Nanobody variants against Migration and invasion enhancer 1

The nanobody covers a helix of Migration and invasion enhancer 1 from Cyclorrhapha, the loop that follows it and a neighboring beta strand. Framework and CDR1 residues lie against the helix, while the CDR3 loop runs along the strand.

Target sequence: MVKVEVEYCGTCNFSGQCQLLRQFLLASNPDLEVSCRQGRRGSFEVAIDGQLVHSKLSSLAFPQHASVLDQVQRAQRGESVNTVREEPIKDCILM

Starting nanobody sequence: QVQLQESGGGLVQPGGSLRLSCAASGYTSSTGASNWVRQAPGEGREWVSGILDEDGSTLYADSVKGRFTIARDNVKNTLYLLMDSLKSDDTAVYYCAREYETDDEGVYRAYWGQGTQVTVSS

Predicted structure:
């Protein structure tokens, strides 16, 4: 059983982001446990079987859902997991 | 133990309509999401639509938006997918998947049904 654990910032209203990721993962793969837990300010930290694959505290971005799923599938095969791809950060500087 | 059973699939002409049902027995969760997922022959699973138990919010994949409607009847404990304007690309086995919170608070899993075949051909 692969476990996905997400720490999110409750005061930032990131619970909805966690629900969307949870919904995507559970709809895509039947043998997962997914937890969403409130934690540090500014956080959206995704771990797969205890291995951190995404940190919003470090990257300032949310993870791409498909990339998280790819790493879940690696974990299910017994492979090492890697850092996921990020969603683009909206840039206030034009061009 | 929760059991999910899809029904309502079948053969339909392009432009036609179908209503899929997913009956749940044994349990319902008030905090999860319920989803429809499809798998065409030789392809991976594609999420189609979901509805949140908490507030009834609905979401749709771009490929079905405007044509499909997800609904839930909490009295009958049944999830529906109303499919209109069907195209050959909608041919797939359709599954319902329902989130539930485990005995560990905050930890979620999903139940899956066996699937129902939808075939759209002229």
């Amino acid at each position: 059983m692969v476990k996905v654990e997400v720490e999110y910032c409750g005061t930032c209203n990131f619970s909805g982001q966690c629900q969307l990721l949870r919904q995507f993962l559970l709809a895509s793969n039947p043998d997962l446990e997914v937890s969403c837990r409130q934690g540090r300010r500014g956080s959206f930290e995704v771990a797969i079987d205890g291995q951190l694959v995404h940190s919003k505290l470090s990257s300032l971005a949310f993870p791409q859902h498909a990339s998280v799923l790819d790493q879940v599938q690696r974990a299910q095969r017994g492979e090492s997991v890697n850092t996921v791809r990020e969603e683009p950060i909206k840039d206030c500087i034009l061009m | 133990q929760v059991q999910l059973q899809e029904s309502g699939g079948g053969l339909v002409q392009p432009g036609g309509s179908l209503r899929l049902s997913c009956a749940a027995s044994g349990y319902t969760s008030s905090t999860g999401a319920s989803n429809w997922v499809r798998q065409a022959p030789g392809e991976g699973r594609e999420w189609v639509s979901g509805i949140l138990d908490e507030d009834g919010s609905t979401l749709y994949a771009d490929s079905v938006k405007g044509r499909f409607t997800i609904a839930r009847d909490n009295v009958k404990n049944t999830l529906y997918l109303l499919m209109d304007s069907l195209k050959s690309d909608d041919t797939a086995v359709y599954y319902c998947a329902r989130e539930y919170e485990t005995d560990d608070e905050g930890v979620y899993r999903a139940y899956w049904g066996q699937g129902t075949q939808v075939t759209v051909s002229s």

At the start, binder Ala33 and Asn35 meet target Gln23, binder Val37 and Trp112 rest on target Ala27, and binder Glu99 forms a salt bridge with target Arg22. Binder Gly106 and Tyr108 hold the target strand through backbone hydrogen bonds.

All structures and outcomes here are computed, and none has been checked by experiment. Every mutation is in the nanobody, and each mutant is compared with its parent, the best design up to that point.

1. Asn35Phe in CDR1 is paired with Arg109Leu in CDR3. Asn35 hydrogen-bonds to target Gln23 and touches Ala27, while Arg109 lies against target Met1 and Glu33. The mutant is predicted to bind worse. The nanobody docks differently, with Phe35 against target Gln23 and Leu109 lacking a steady partner. Losing either polar side chain could be responsible.

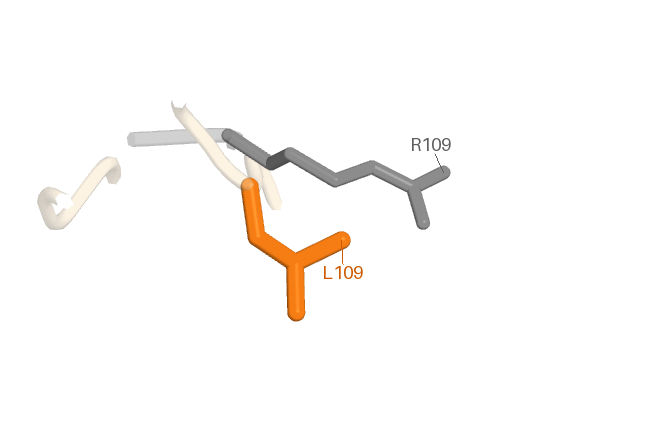
Arg109Leu, with the parent laid onto the new pose, shows the old side chain in gray and the new in orange; target residues, blue in other close-ups, are too distant to draw. Dashes in these pictures mark polar contacts in a single prediction; some don't hold up in repeat predictions, and the text doesn't count them.

2. Val107Thr changes a CDR3 residue that rests on Glu33 and Ser35 of the target strand. The mutation is computed to be favorable and is carried forward. Thr107 keeps both contacts, and binder Leu52 now reaches target Gln19. Threonine has valine's branched shape but swaps a methyl for a hydroxyl, which probably suits these polar neighbors.

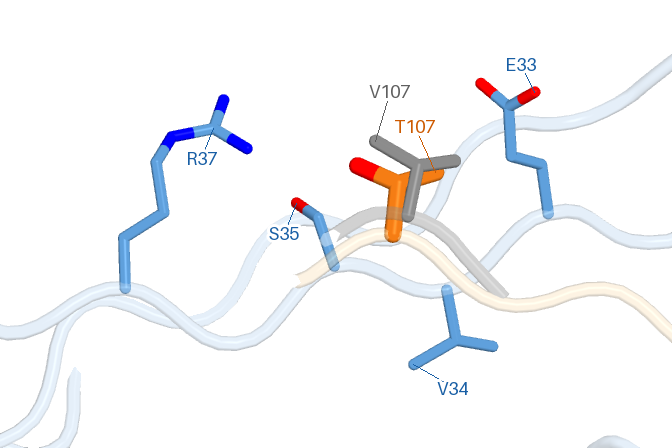
Val107Thr beside target Glu33, Val34, Ser35 and Arg37.

3. Asn35Tyr comes with Glu105Pro. Asn35 contacts target Gln23 and Ala27, whereas Glu105 in CDR3 has no steady partner in this parent. Together they are predicted to destabilize the complex. Tyr35 touches both helix residues without the hydrogen bond to Gln23, and Pro105 makes a backbone hydrogen bond to target Arg37. This exchange of contacts does not clearly explain the result.

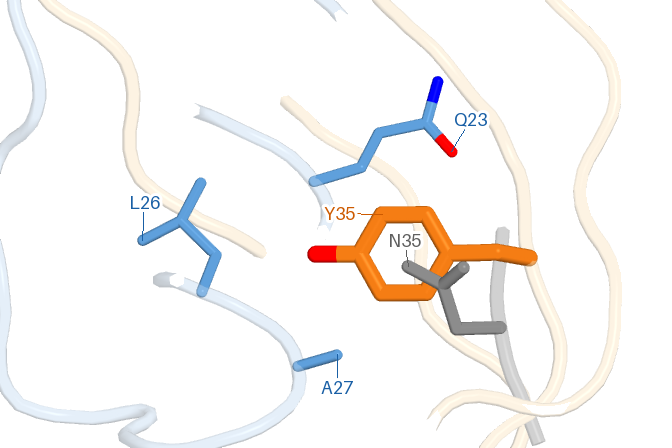
Asn35Tyr with target Gln23, Leu26 and Ala27.

4. Tyr108Phe removes the hydroxyl from a CDR3 residue that leans on target Arg22 and pairs its backbone with target Val34. Predicted binding is far worse. The nanobody adopts another pose, with Phe108 against target Gln19 and Cys36. Phenylalanine could make the same backbone bond, so the hydroxyl may help settle the ring in its original place.

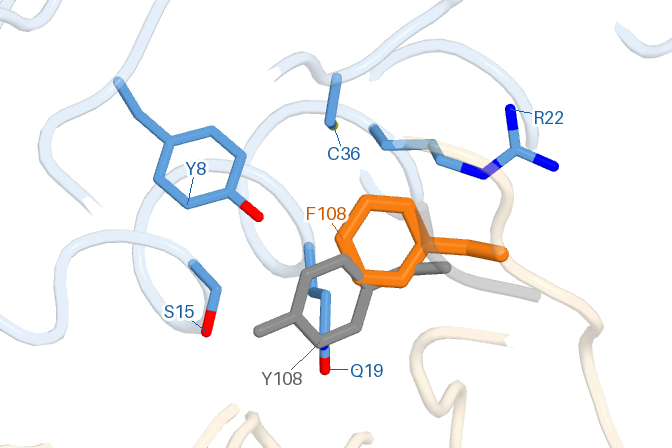
Tyr108Phe, with the parent laid onto the new pose, near target Gln19, Arg22 and Cys36.

5. Gly106Glu and Thr107Asn alter adjacent CDR3 residues. Gly106 shares a backbone hydrogen bond with target Cys36, and Thr107 lies on target Glu33 and Ser35. The pair is computed to be strongly unfavorable. No reliable docking emerges. Giving up glycine's flexibility or threonine's strand-favoring branch may upset the backbone pairing.

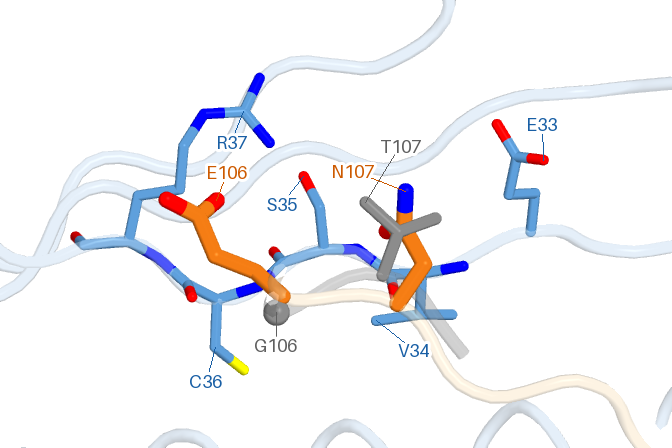
Gly106Glu and Thr107Asn, laid onto the parent's pose, along target Glu33 to Arg37.

6. Asn35Tyr now comes with Asp53Asn in CDR2. Asn35 hydrogen-bonds to target Gln23 and touches Ala27, while Asp53 has no lasting target contact. This mutant is predicted to bind better and becomes the parent. Tyr35 covers Gln23 and Ala27, binder Trp47 gains a hydrogen bond to Gln23, and Asn53 remains without a steady partner. Trp47 may replace the bond that Asn35 supplied, but since Tyr35 also appears in mutant 3, its value seems to depend on context.

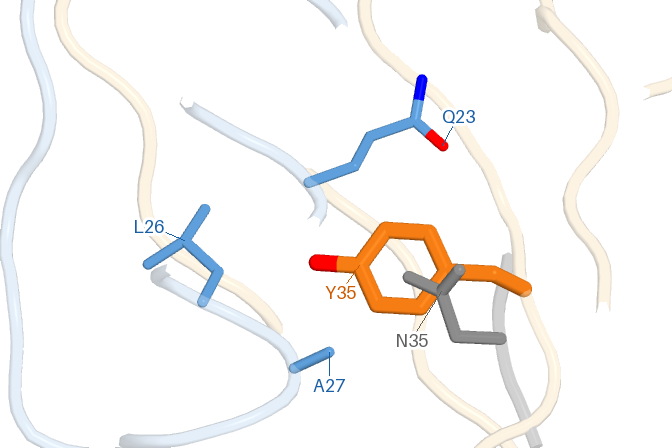
Asn35Tyr beside Gln23, Leu26 and Ala27 of the target helix.

7. Gly106Asp is combined with Thr107Val. In the parent, Gly106 pairs with the backbone of target Cys36 and Thr107 touches target Glu33 and Ser35. The combination is predicted to destabilize the complex. All these contacts survive, so they do not explain the loss. Mutant 2 suggests that removing the hydroxyl contributes, leaving the aspartate's effect uncertain.

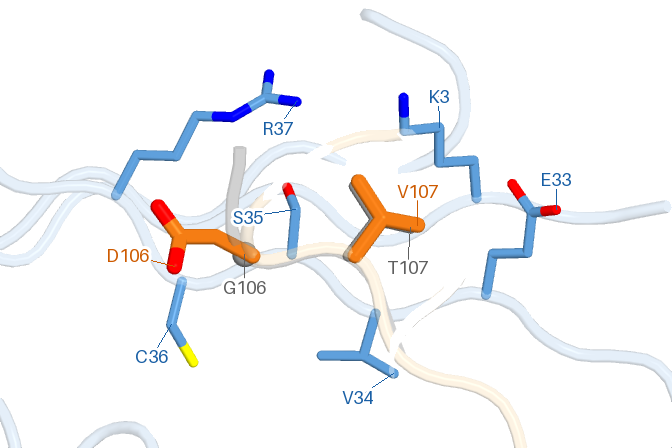
Gly106Asp and Thr107Val with target Lys3 and Glu33 to Arg37.

8. Leu59Lys in CDR2 accompanies Arg109Leu. Leu59 only grazes target Leu20, and Arg109 contacts target Met1 and Glu33. The mutant is predicted to bind far worse. Lys59 settles against Leu20, while Leu109 retains only Glu33. Placing a charge beside a hydrophobic residue and removing one near an acidic residue could both be costly.

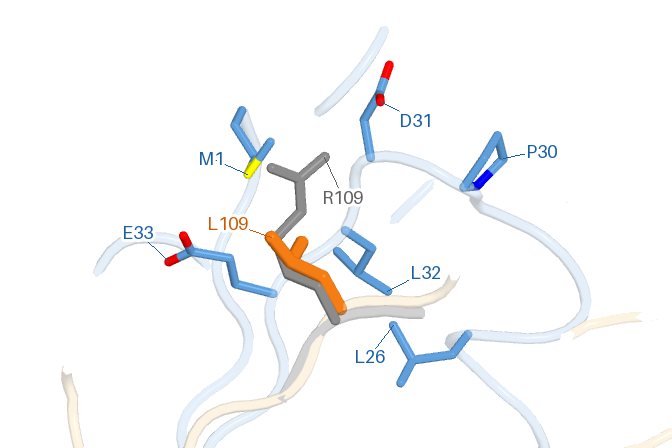
Arg109Leu among target Met1, Leu26 and Pro30 to Glu33.

9. Ala33Phe in CDR1 is made together with Thr107Val. Ala33 sits against target Gln23, and Thr107 against target Glu33 and Ser35. The computed effect is strongly unfavorable. The nanobody cannot be placed with confidence. Because valine at 107 allows docking in the starting design, the likelier cause is a phenyl ring crowding the helix where a methyl fits.

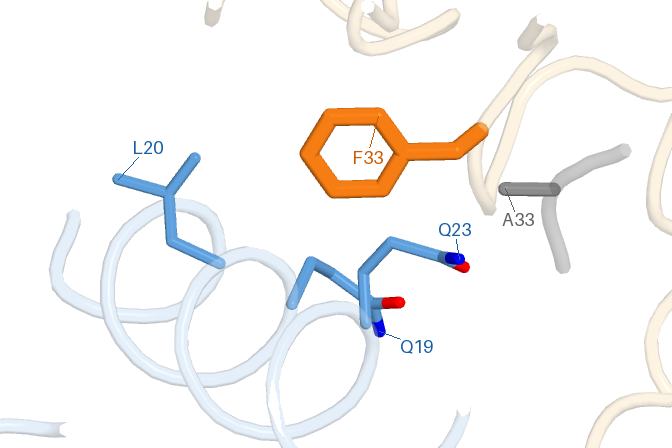
Ala33Phe with target Gln19, Leu20 and Gln23.

10. Thr107Ser and Tyr108Arg change the stretch that follows the target strand. Thr107 touches target Glu33 and Ser35, while Tyr108 meets target Arg22 and the Val34 backbone. These mutations are predicted to destabilize the complex severely. There is no dependable pose to inspect. Arg108 might repel target Arg22, and serine supports a strand less well than threonine.

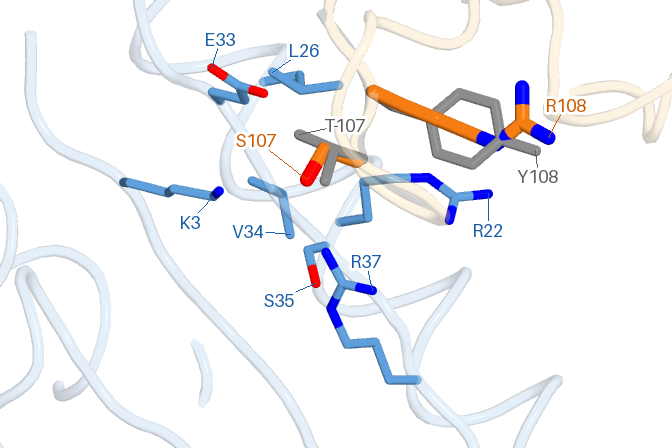
Thr107Ser and Tyr108Arg near target Arg22, Leu26, Glu33, Val34 and Ser35.

11. Gly50Thr in CDR2 is paired with Tyr108Asp. Gly50 lightly brushes target Gln23, and Tyr108 rests on target Arg22 while bonding to Val34. Binding is predicted to be much worse. The docking is uncertain. Although aspartate might attract Arg22, it lacks tyrosine's broad packing surface, and added bulk at position 50 could also interfere.

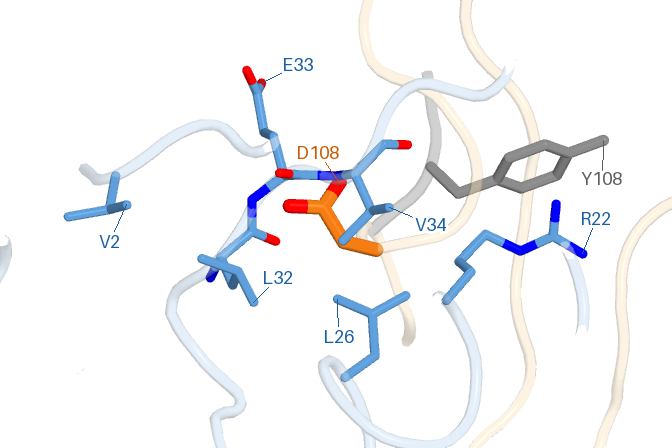
Tyr108Asp, laid onto the parent's pose, near target Arg22, Leu26, Leu32 and Val34.

12. Arg109Leu alone replaces the side chain lying on target Met1 and Glu33. It is computed to be unfavorable. Leu109 has no stable contact and the pose shifts, taking binder Tyr35 and Val37 off their helix partners. Binder Arg45 picks up target Pro30 and Asp31, and binder Glu54 bonds to target Ser15, apparently without compensating. The long, positive Arg109 probably helps position the nanobody near acidic Glu33.

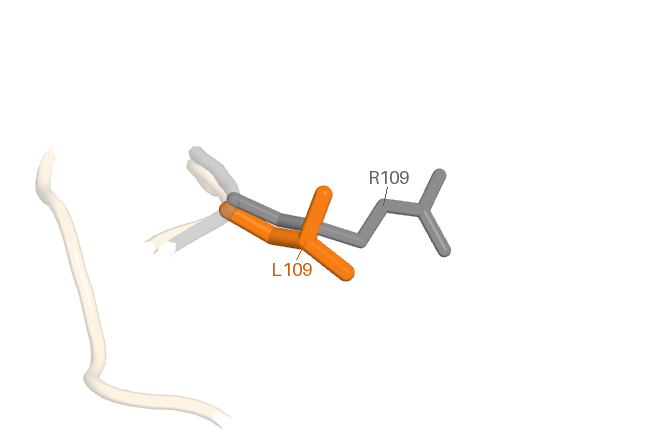
Arg109Leu, with the parent laid onto the new pose and no target residue near enough to draw.

13. Glu99Asp shortens a CDR3 side chain that lies against target Arg22 and Leu26 and forms a salt bridge with the arginine. The mutant is predicted to bind far worse. No trustworthy pose results. Since the charge is unchanged, the missing methylene likely matters for reach or packing.

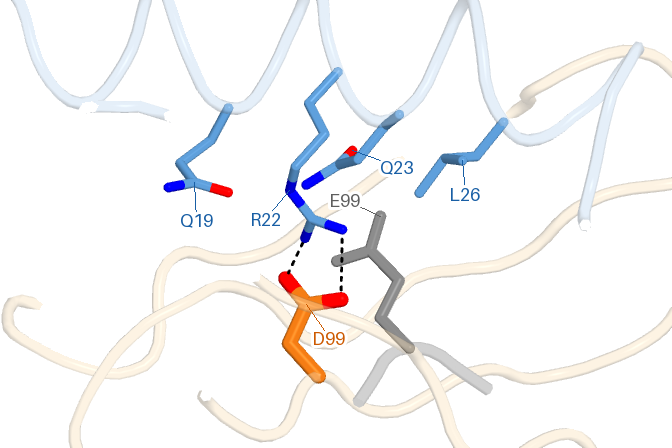
Glu99Asp with target Gln19, Arg22, Gln23 and Leu26.

14. Leu59Thr is combined with Glu105Pro. Leu59 makes marginal contact with target Leu20, and in this parent Glu105 forms a salt bridge with target Arg37. The pair is predicted to stabilize the complex, and both are kept. Thr59 rests on Leu20, and the Pro105 backbone hydrogen-bonds to Arg37. Binder Asp104 gains salt bridges to target Lys3 and Arg37, and binder Thr107 also bonds to Arg37. Proline may hold the loop in a shape that allows this network, although neither mutation is tested alone and mutant 3 shows that proline is no guarantee.

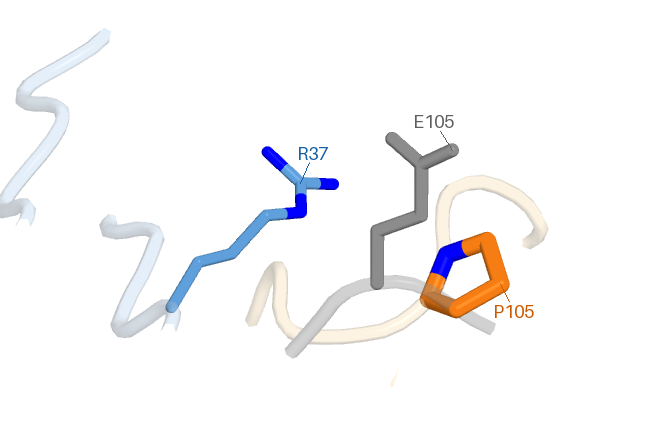
Glu105Pro beside target Arg37.

15. Glu99Asp is made in the new parent, where Glu99 still touches target Leu26 and pairs with target Arg22. It is again computed to be strongly unfavorable. Asp99 keeps the salt bridge but loses the packing against both residues. Binder Tyr35 also leaves target Ala27, and binder Arg109 leaves target Met1. Charge pairing alone therefore seems insufficient here.

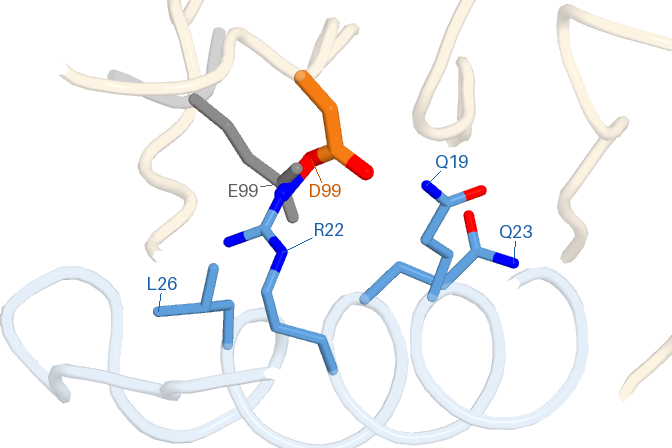
Glu99Asp beside Gln19, Arg22, Gln23 and Leu26 of the target helix.

16. Glu99His puts an imidazole ring in place of the acid that contacts target Arg22 and Leu26. This is predicted to destabilize the complex greatly. The nanobody finds no convincing placement. Histidine is bulkier and mostly neutral, so it probably reproduces neither the salt bridge nor glutamate's fit.

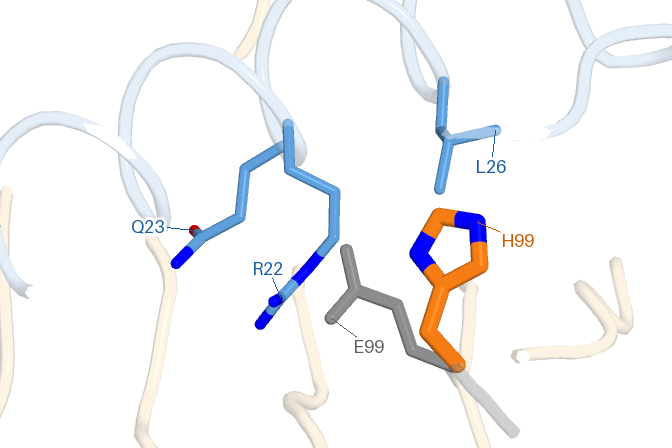
Glu99His, laid onto the parent's pose, with target Arg22, Gln23 and Leu26.

17. Leu52Gln in CDR2 accompanies Glu99Ala. Leu52 lies on target Gln19, and Glu99 engages target Arg22 and Leu26. Predicted binding is far worse. Gln52 only skims target Gln23, and Ala99 scarcely reaches Leu26. Binder Ala33, Trp47 and Thr59 lose helix contacts, though binder Trp112 gains target Asn29. The lost salt bridge and packing at 99 are a plausible cause, but Gln52 may contribute.

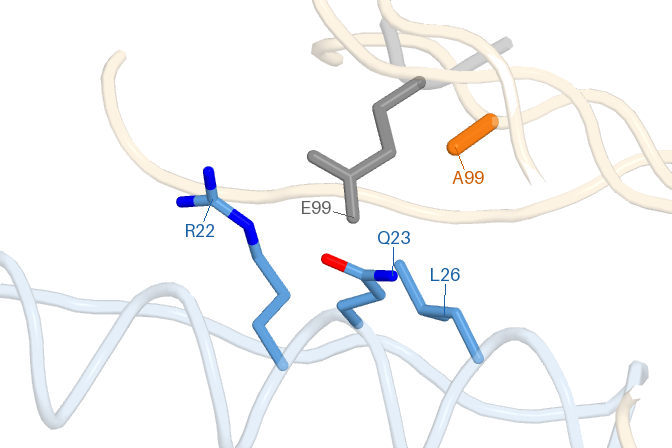
Glu99Ala with target Arg22, Gln23 and Leu26.

The best design overall is mutant 14, which carries Asn35Tyr, Asp53Asn, Leu59Thr, Glu105Pro and Val107Thr. It is predicted to bind far better than the start, and its interface is modelled with confidence.

Final nanobody sequence: QVQLQESGGGLVQPGGSLRLSCAASGYTSSTGASYWVRQAPGEGREWVSGILNEDGSTTYADSVKGRFTIARDNVKNTLYLLMDSLKSDDTAVYYCAREYETDDPGTYRAYWGQGTQVTVSS

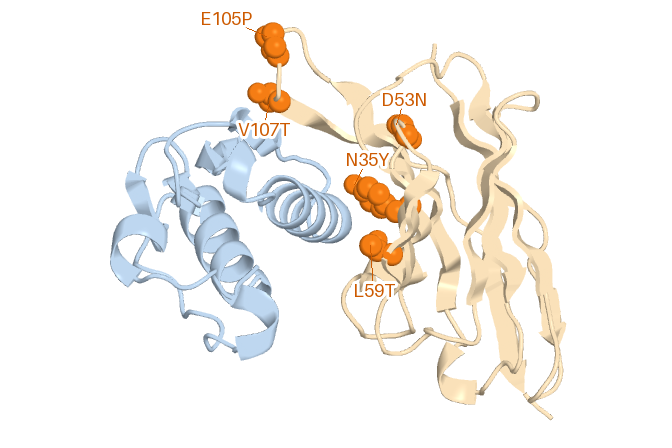
The whole final complex, with the target pale blue, the binder pale orange and side chains that differ from the start as orange spheres.

On the target helix, the predictions favor a glutamate at binder position 99, long enough to pair with target Arg22 while lying against Leu26. Binder Ala33, Tyr35 and Trp47 surround target Gln23, and binder Val37 and Trp112 help cover target Ala27. Binder Leu52 and Thr59 extend the interface to target Gln19 and Leu20. Support for Tyr35 and Thr59 comes only from paired mutations.

Along the target strand, the predictions favor a CDR3 that pairs backbone to backbone through Gly106 and Tyr108, with a small, branched, polar threonine between them and an arginine at 109 beside target Met1 and Glu33. In the best design, binder Asp104 meets the basic target residues Lys3 and Arg37, with Pro105 also bonding to Arg37.

The clearest changes to avoid, on these predictions, are shortening or neutralizing binder Glu99, removing the Tyr108 hydroxyl and replacing Arg109 with leucine. Paired mutations also argue, less directly, against bulk at binder positions 33 and 50, lysine at 59, acids at 106 and either charge at 108.